# Fitting a helical minibinder to an ABM domain-containing protein

How does a binder grip a surface that is partly oily and partly charged? The site on this target, a bacterial ABM domain-containing protein, mixes methionines, alanines and prolines with charged side chains and exposed backbone. A binder has to cover the nonpolar atoms without leaving the polar ones cut off from water or other partners.

The target sequence: MVKVALLVRLEAKPGKVAEVEDFLRGGLPLVQEEPDTTAWFALRLGPQSFGIFDAFDSEMGLQAHMAGKVAAALMEHAGELFSEPPQIERLEVLAAKLPADDEDEAL

The starting design, a 70-residue minibinder with two helices at the interface: QEPYSSDEYIRELQEFLRWYWEKNKDLEDDDDDDDDDDEEAILARNRRELKQFMRRMRRRFRLALRQLQQ

Predicted starting complex, target first:
Amino acid sequence: MVKVALLVRLEAKPGKVAEVEDFLRGGLPLVQEEPDTTAWFALRLGPQSFGIFDAFDSEMGLQAHMAGKVAAALMEHAGELFSEPPQIERLEVLAAKLPADDEDEAL
Amino acid sequence: QEPYSSDEYIRELQEFLRWYWEKNKDLEDDDDDDDDDDEEAILARNRRELKQFMRRMRRRFRLALRQLQQ
Repeated sequence: MVKVALLVRLEAKPGKVAEVEDFLRGGLPLVQEEPDTTAWFALRLGPQSFGIFDAFDSEMGLQAHMAGKVAAALMEHAGELFSEPPQIERLEVLAAKLPADDEDEAL
Repeated sequence: QEPYSSDEYIRELQEFLRWYWEKNKDLEDDDDDDDDDDEEAILARNRRELKQFMRRMRRRFRLALRQLQQ
């Protein structure tokens, strides 16, 4: 059950929209190596506005993600891709619906 | 109330990210140079600071994880 989340807001530089999209898509294989990141979404919010929303069962999962490869890549490329510094918010998850556990279906 | 609260990690990350963004933005605006060694040295220093920051974040994570295992 997820308890904490991050919302990252990203504004692409003019002429960098396609590169931001490629960057975000490239984050998927990196985050798939993070067993403690329960959910991860790369989002288009508008023509030049993007976001990442991810959720964790614990603060330790959030901290592992912040120390991981996706976070490092975001920082490394931020000056080239974005017209302002990425904005990061920690969120408390009040309620969530994710795919059901398989414990009852795994007969 | 846990010693591994993420508020401090996020604040430090946001501060470092703003600093790193400002440093990289300045280098990206300098198209006109006949001296690549200075630019490469600055980029290498900035990448080293990023790696040091990530190592510090990973170390704090490991310490917090160790406290949970006790």

The structures and binding effects here are model predictions, so experiments might tell a different story. Each variant was built on the best design so far, called the parent.

## Q14→M

For the Q14→M variant, predicted binding was on par with the parent's. In binder helix 1, Q14 had hydrogen-bonded to the backbone of target P86 and I88. Methionine gave up those bonds and lay against target Q87 and I88, while binder L13 lost touch with I88. The new nonpolar contact may have offset the losses. The parent was kept.

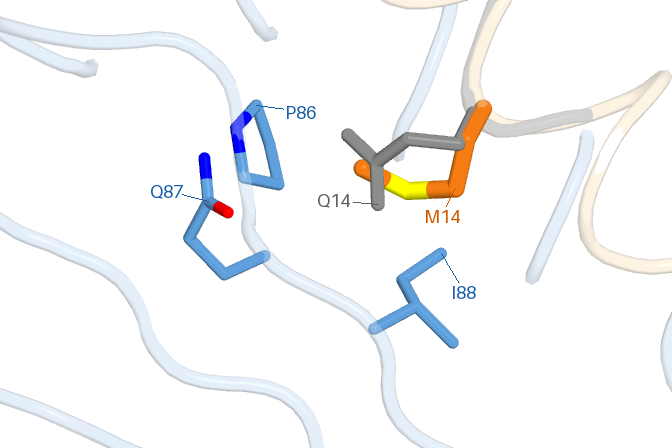
Q14→M beside target P86, Q87 and I88, with the old side chain in gray, the new one in orange and target residues in blue. Dashes in these pictures mark polar contacts in a single prediction; some don't hold up in repeat predictions, and the text doesn't count them.

## E28→N

Introduced into the binder, E28→N left the computed affinity about the same. E28, in helix 1, had rested against target E80, whereas asparagine found no lasting partner. A contact between two acidic side chains was probably worth little, and the replacement was not adopted.

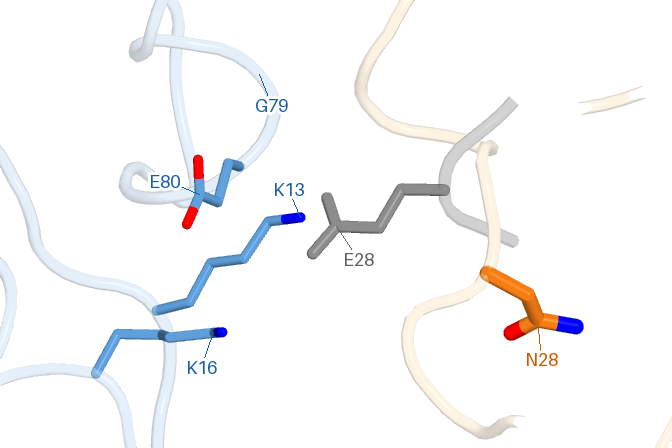
E28→N with target K13, K16, G79 and E80.

## L13→F

When L13→F was modeled, the complex was greatly stabilized. Leucine, in helix 1, had touched target M66, M75 and I88. Phenylalanine kept these partners and also reached target A71, suggesting that its broad ring filled this hydrophobic hollow more completely.

Elsewhere, binder K25 gained a backbone hydrogen bond to target K13, binder Y4 lost one to target Q63, and binder M54 parted from target M75. This variant became the parent.

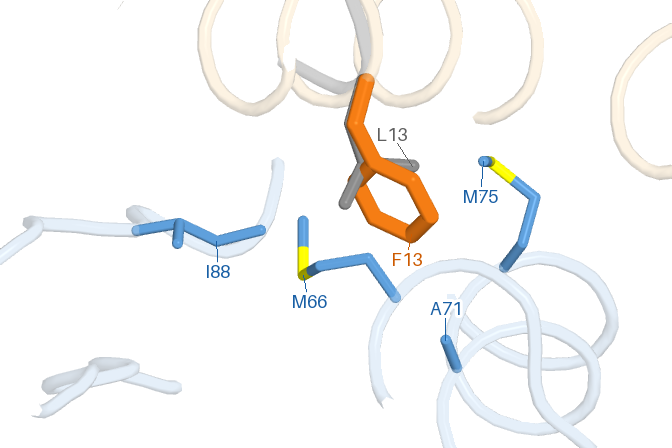
L13→F among target M66, A71, M75 and I88.

## F16→L and F61→N

Next to the parent, the variant with F16→L and F61→N was predicted to bind far worse. F16 in helix 1 had leaned on target M75, and F61 in helix 2 had covered target M60, Q63 and A64. The variant could not be placed reliably on the target, so its contacts are unknown. Removing both rings plausibly cost too much nonpolar surface, though neither replacement can be blamed alone. Both were dropped.

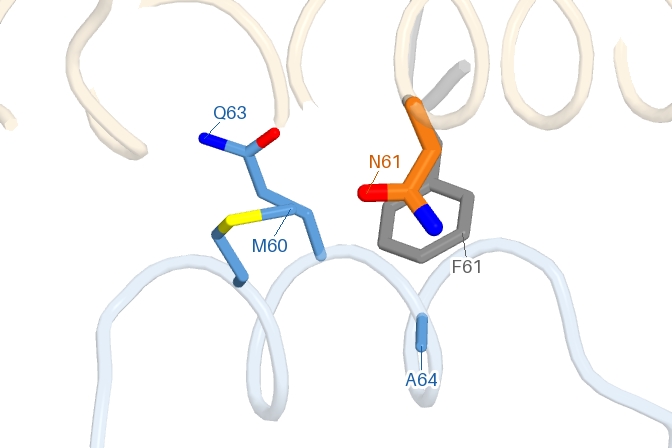
F61→N with target M60, Q63 and A64.

## D7→R and F53→E

With D7→R and F53→E, predicted affinity fell sharply. D7 in helix 1 had formed a salt bridge with target R90, and F53 in helix 2 had touched target M75. No dependable bound structure emerged. Arginine may have repelled target R90, or glutamate may have been costly to bury beside a methionine. The parent stayed.

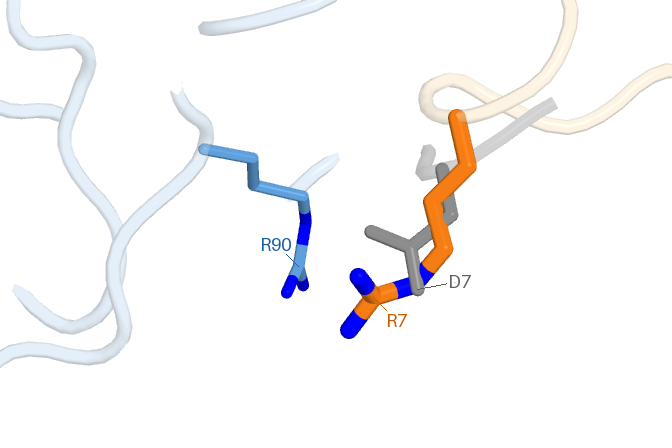
D7→R with target R90.

## Y20→I and E28→Y

For the variant with Y20→I and E28→Y, both in helix 1, binding was expected to be stronger than the parent's. Isoleucine preserved Y20's contact with target M75. E28 had no steady partner in this parent, but tyrosine settled against target G79 and E80, and binder R58 gained a hydrogen bond to the backbone of target A67.

Glycine leaves the backbone accessible to a flat ring, which makes Y28 an appealing explanation, although I20 may also have contributed. Both replacements were carried forward.

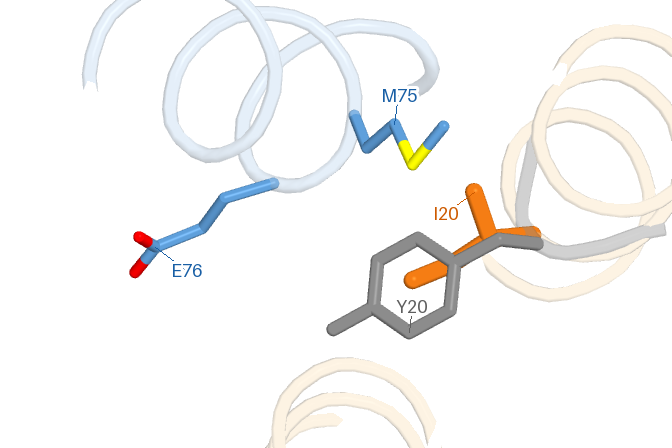
Y20→I with target M75 and E76.

## Y28→R

Introduced into the binder, Y28→R compromised the predicted affinity. The ring's contacts with target G79 and E80 disappeared, as did the bond from binder R58 to target A67. The arginine sat near target K13, so repulsion between positive charges may have compounded the lost packing. Tyrosine was retained.

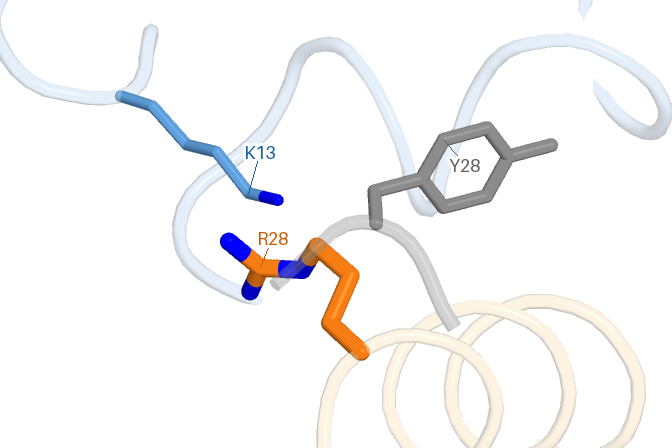
Y28→R near target K13, with the old binder overlaid on the new pose.

## F13→R and R58→E

When F13→R and R58→E were modeled, the complex was severely destabilized, leaving no trustworthy binding arrangement. F13 had nestled against target M66 and M75, while R58 in helix 2 had touched target A67 and bonded to its backbone. Burying a charge among methionines is likely expensive, and glutamate cannot donate a hydrogen bond as arginine does. Either could account for the result, and neither was kept.

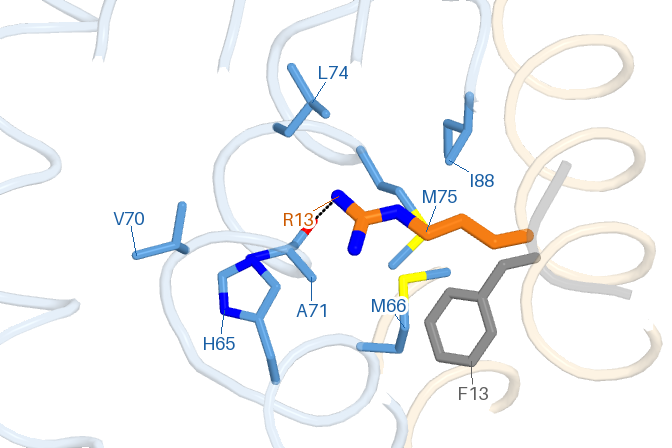
F13→R amid target residues including M66, A71, M75 and I88.

## K25→A and L50→F

Compared with the parent, the variant with K25→A and L50→F bound far worse in the prediction. K25 in helix 1 had made a backbone hydrogen bond to target K13, and L50 in helix 2 had lain against target M75 and E76. The new binder's position was too uncertain to reveal a cause. Phenylalanine may have crowded the target helix, or the lysine may have been missed. The pair was discarded.

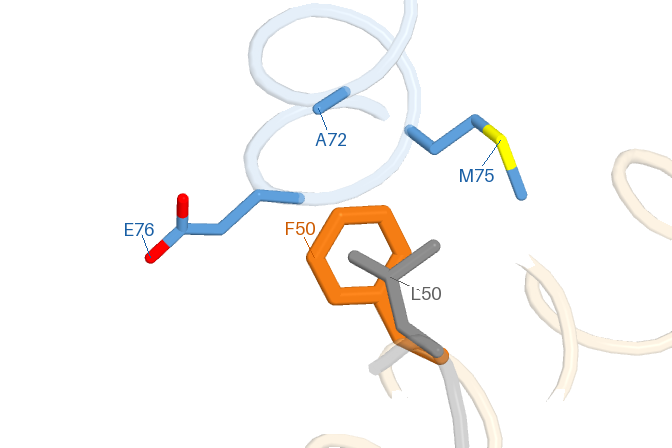
L50→F with target A72, M75 and E76.

## S6→R and R58→M

With S6→R and R58→M, computed affinity worsened greatly. S6, early in helix 1, had hydrogen-bonded to target E59 and Q63, and R58 to the backbone of target A67. With no reliable complex to inspect, the reasons are guesses: arginine may be too long for serine's niche, and methionine lacks a side-chain hydrogen-bond donor. The parent was unchanged.

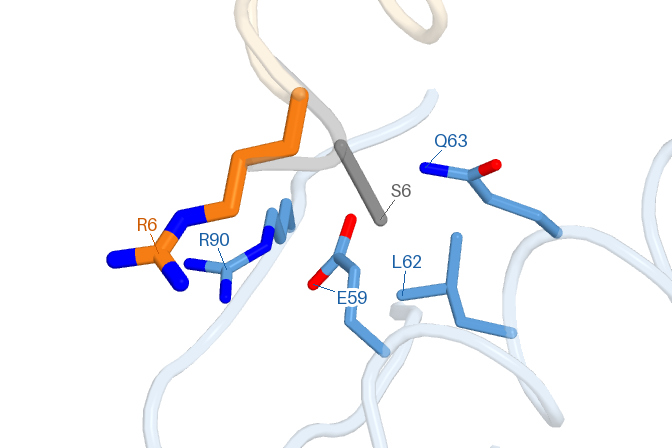
S6→R with target E59, L62, Q63 and R90.

## I10→M and W21→F

For the variant with I10→M and W21→F, both in helix 1, expected binding was much weaker than the parent's. Methionine kept I10's contacts with target L6 and I88 but exchanged L62 and R90 for M66. W21 had spread across target A78, G79 and S83 through P85, hydrogen-bonding to the backbone of F82.

Phenylalanine covered similar ground but, lacking tryptophan's ring NH, made no such bond. Binder R18 and K25 also lost their holds on target P85 and K13, respectively. The missing F82 bond is a plausible cause, though it was not isolated. Neither replacement was adopted.

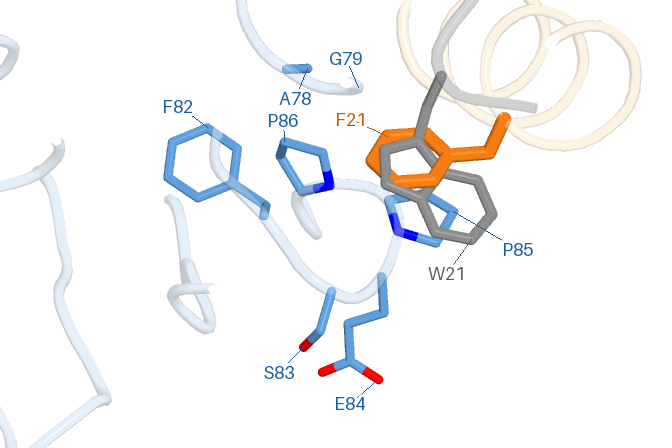
W21→F with target A78, G79 and F82 through P86.

## D7→I and L68→M

Introduced together, D7→I and L68→M roughly conserved the predicted affinity. In this parent D7 only grazed target R90, and isoleucine did likewise. Near the end of helix 2, methionine took over leucine's contact with target M60. The charge at binder position 7 therefore looked dispensable, but with no clear gain the parent stayed.

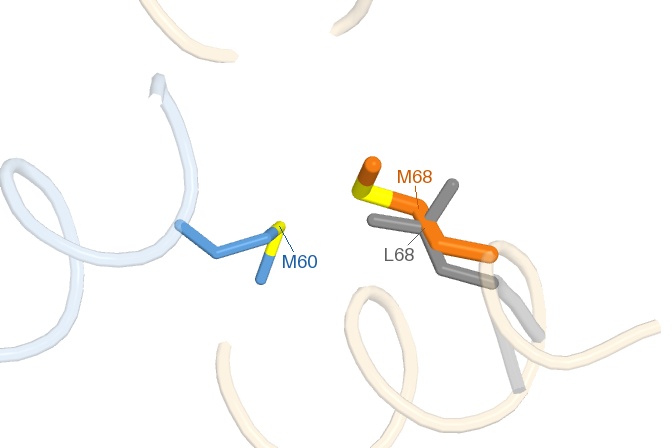
L68→M beside target M60.

## Y4→V and A64→N

When Y4→V and A64→N were modeled, the complex was stabilized. In the binder's opening loop, Y4 had only brushed target E59 and Q63, and valine just skimmed Q63. In helix 2, asparagine kept alanine's contact with target M60 and added a hydrogen bond to target Q63, a natural pairing of amides.

Binder Y9 also gained a bond to the backbone of target Q63, and binder I10 reached target M66. These additions may explain the improvement, though the credit cannot be divided between the replacements. Both entered the parent.

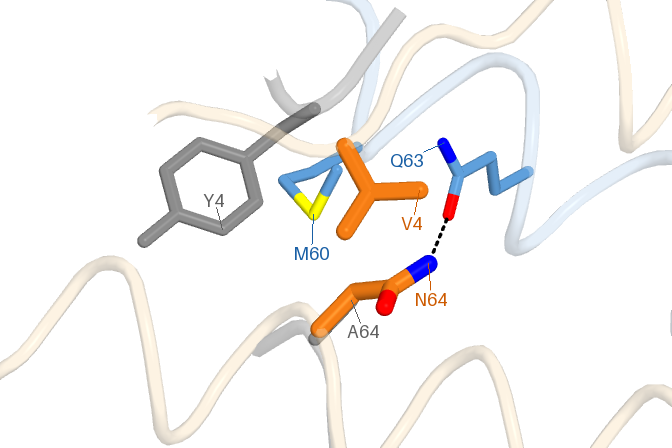
Y4→V and A64→N with target M60 and Q63.

## N24→D and L50→G

Next to the parent, the variant with N24→D and L50→G was predicted to bind worse. Position 24 in helix 1 made only glancing contact before and after, but aspartate brought a negative charge near target E76. Glycine reduced L50's contact with target M75 and E76 to a faint touch on M75.

Binder I20 also lost target M75, and the newly gained contacts of binder Y9 and I10 vanished. Lost bulk, a more flexible helix or charge repulsion could each have contributed. The variant was set aside.

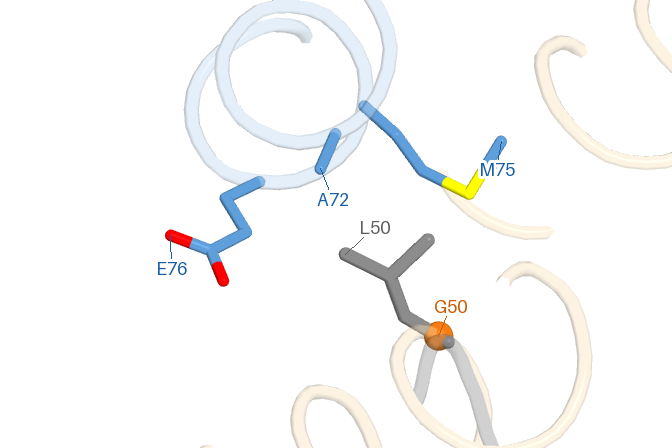
L50→G with target A72, M75 and E76.

## M54→Y

With M54→Y, predicted affinity dropped steeply. M54 in helix 2 had fitted against target A67 and A72. Tyrosine kept both, added target A71, and hydrogen-bonded to the backbone of target M66 and A72.

However, binder Y9 lost its bond to target Q63, and binder I10 lost target M66. The rigid ring may have shifted the binder, gaining local contacts at the expense of the wider fit. Methionine stayed.

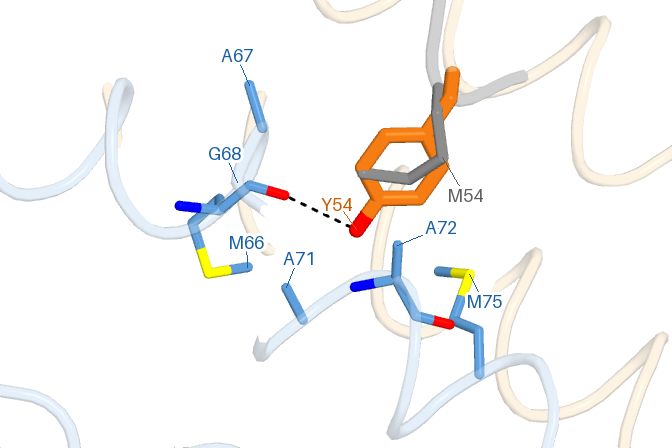
M54→Y among target residues including M66, A67, A71 and A72.

## R47→Y and M54→W

For the variant with R47→Y and M54→W, both in helix 2, binding was expected to be far weaker than the parent's. R47's salt bridge with target E76 gave way to a marginal tyrosine contact. Tryptophan added target A71 to methionine's partners, and binder D7 gained a salt bridge with target R90, but binder Y9 and I10 suffered the same losses as with M54→Y. That echo suggests a large ring fits poorly here, though losing R47 may also have mattered. Neither replacement was kept.

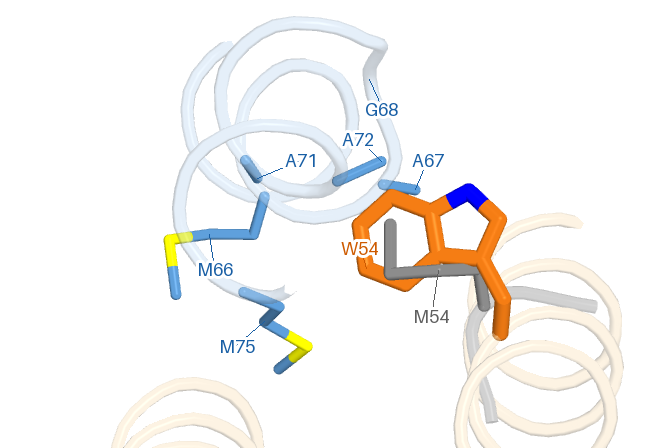
M54→W among target residues including A67, A71 and A72.

## Y28→R on the updated parent

Introduced into the parent that now carried V4 and N64, Y28→R again lowered the computed affinity. This time arginine touched target E80 and formed a salt bridge with it, while the contact with target G79 passed to binder K25. Since arginine fell short beside either charge, repulsion alone seems an insufficient explanation. Losing the ring's fit over target G79 is consistent with both results, and Y28 remained.

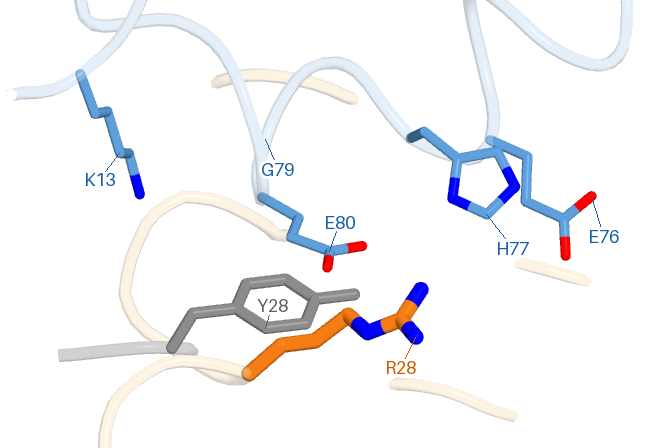
Y28→R with target K13, E76, H77, G79 and E80.

## What this target wants from a binder

The best design carried Y4→V, L13→F, Y20→I, E28→Y and A64→N, and was predicted to bind far better than the start, with a confidently modeled interface.

Its sequence: QEPVSSDEYIREFQEFLRWIWEKNKDLYDDDDDDDDDDEEAILARNRRELKQFMRRMRRRFRLNLRQLQQ

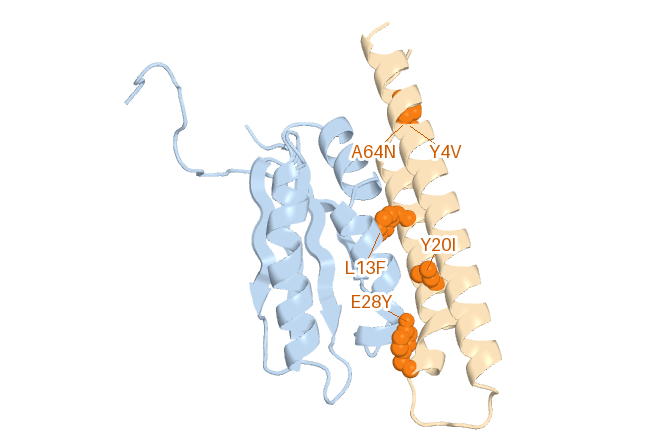
The final complex, with the target in pale blue, the binder in pale orange and side chains that differ from the start as orange spheres.

The predictions favor a hydrophobic center around target M66 and M75. Phenylalanine at binder position 13 has the clearest support, and binder F16, L17, I20, L50 and F53 join it around M75. Further along helix 1, the favored design pairs W21, which offers both a ring and a hydrogen-bond donor, with an aromatic Y28 over target G79. On helix 2, a flexible M54 suits the target's alanines, while F61 and a leucine or methionine at position 68 cover target M60.

Around this center, the predictions favor well-matched polar partners: binder S6, Y9 and N64 for target Q63, and binder R47 for target E76, although none was tested alone. Binder positions 7 and 14 tolerated nonpolar replacements.

The predictions argue most directly against arginine at binder position 28 and large aromatic rings at 54. Paired replacements also caution against putting charges in the hydrophobic center, stripping out its rings, shrinking W21 or greatly changing the size of L50. Extra hydrogen bonds or salt bridges did not guarantee better predicted binding, so each is best judged by what happens to the rest of the interface.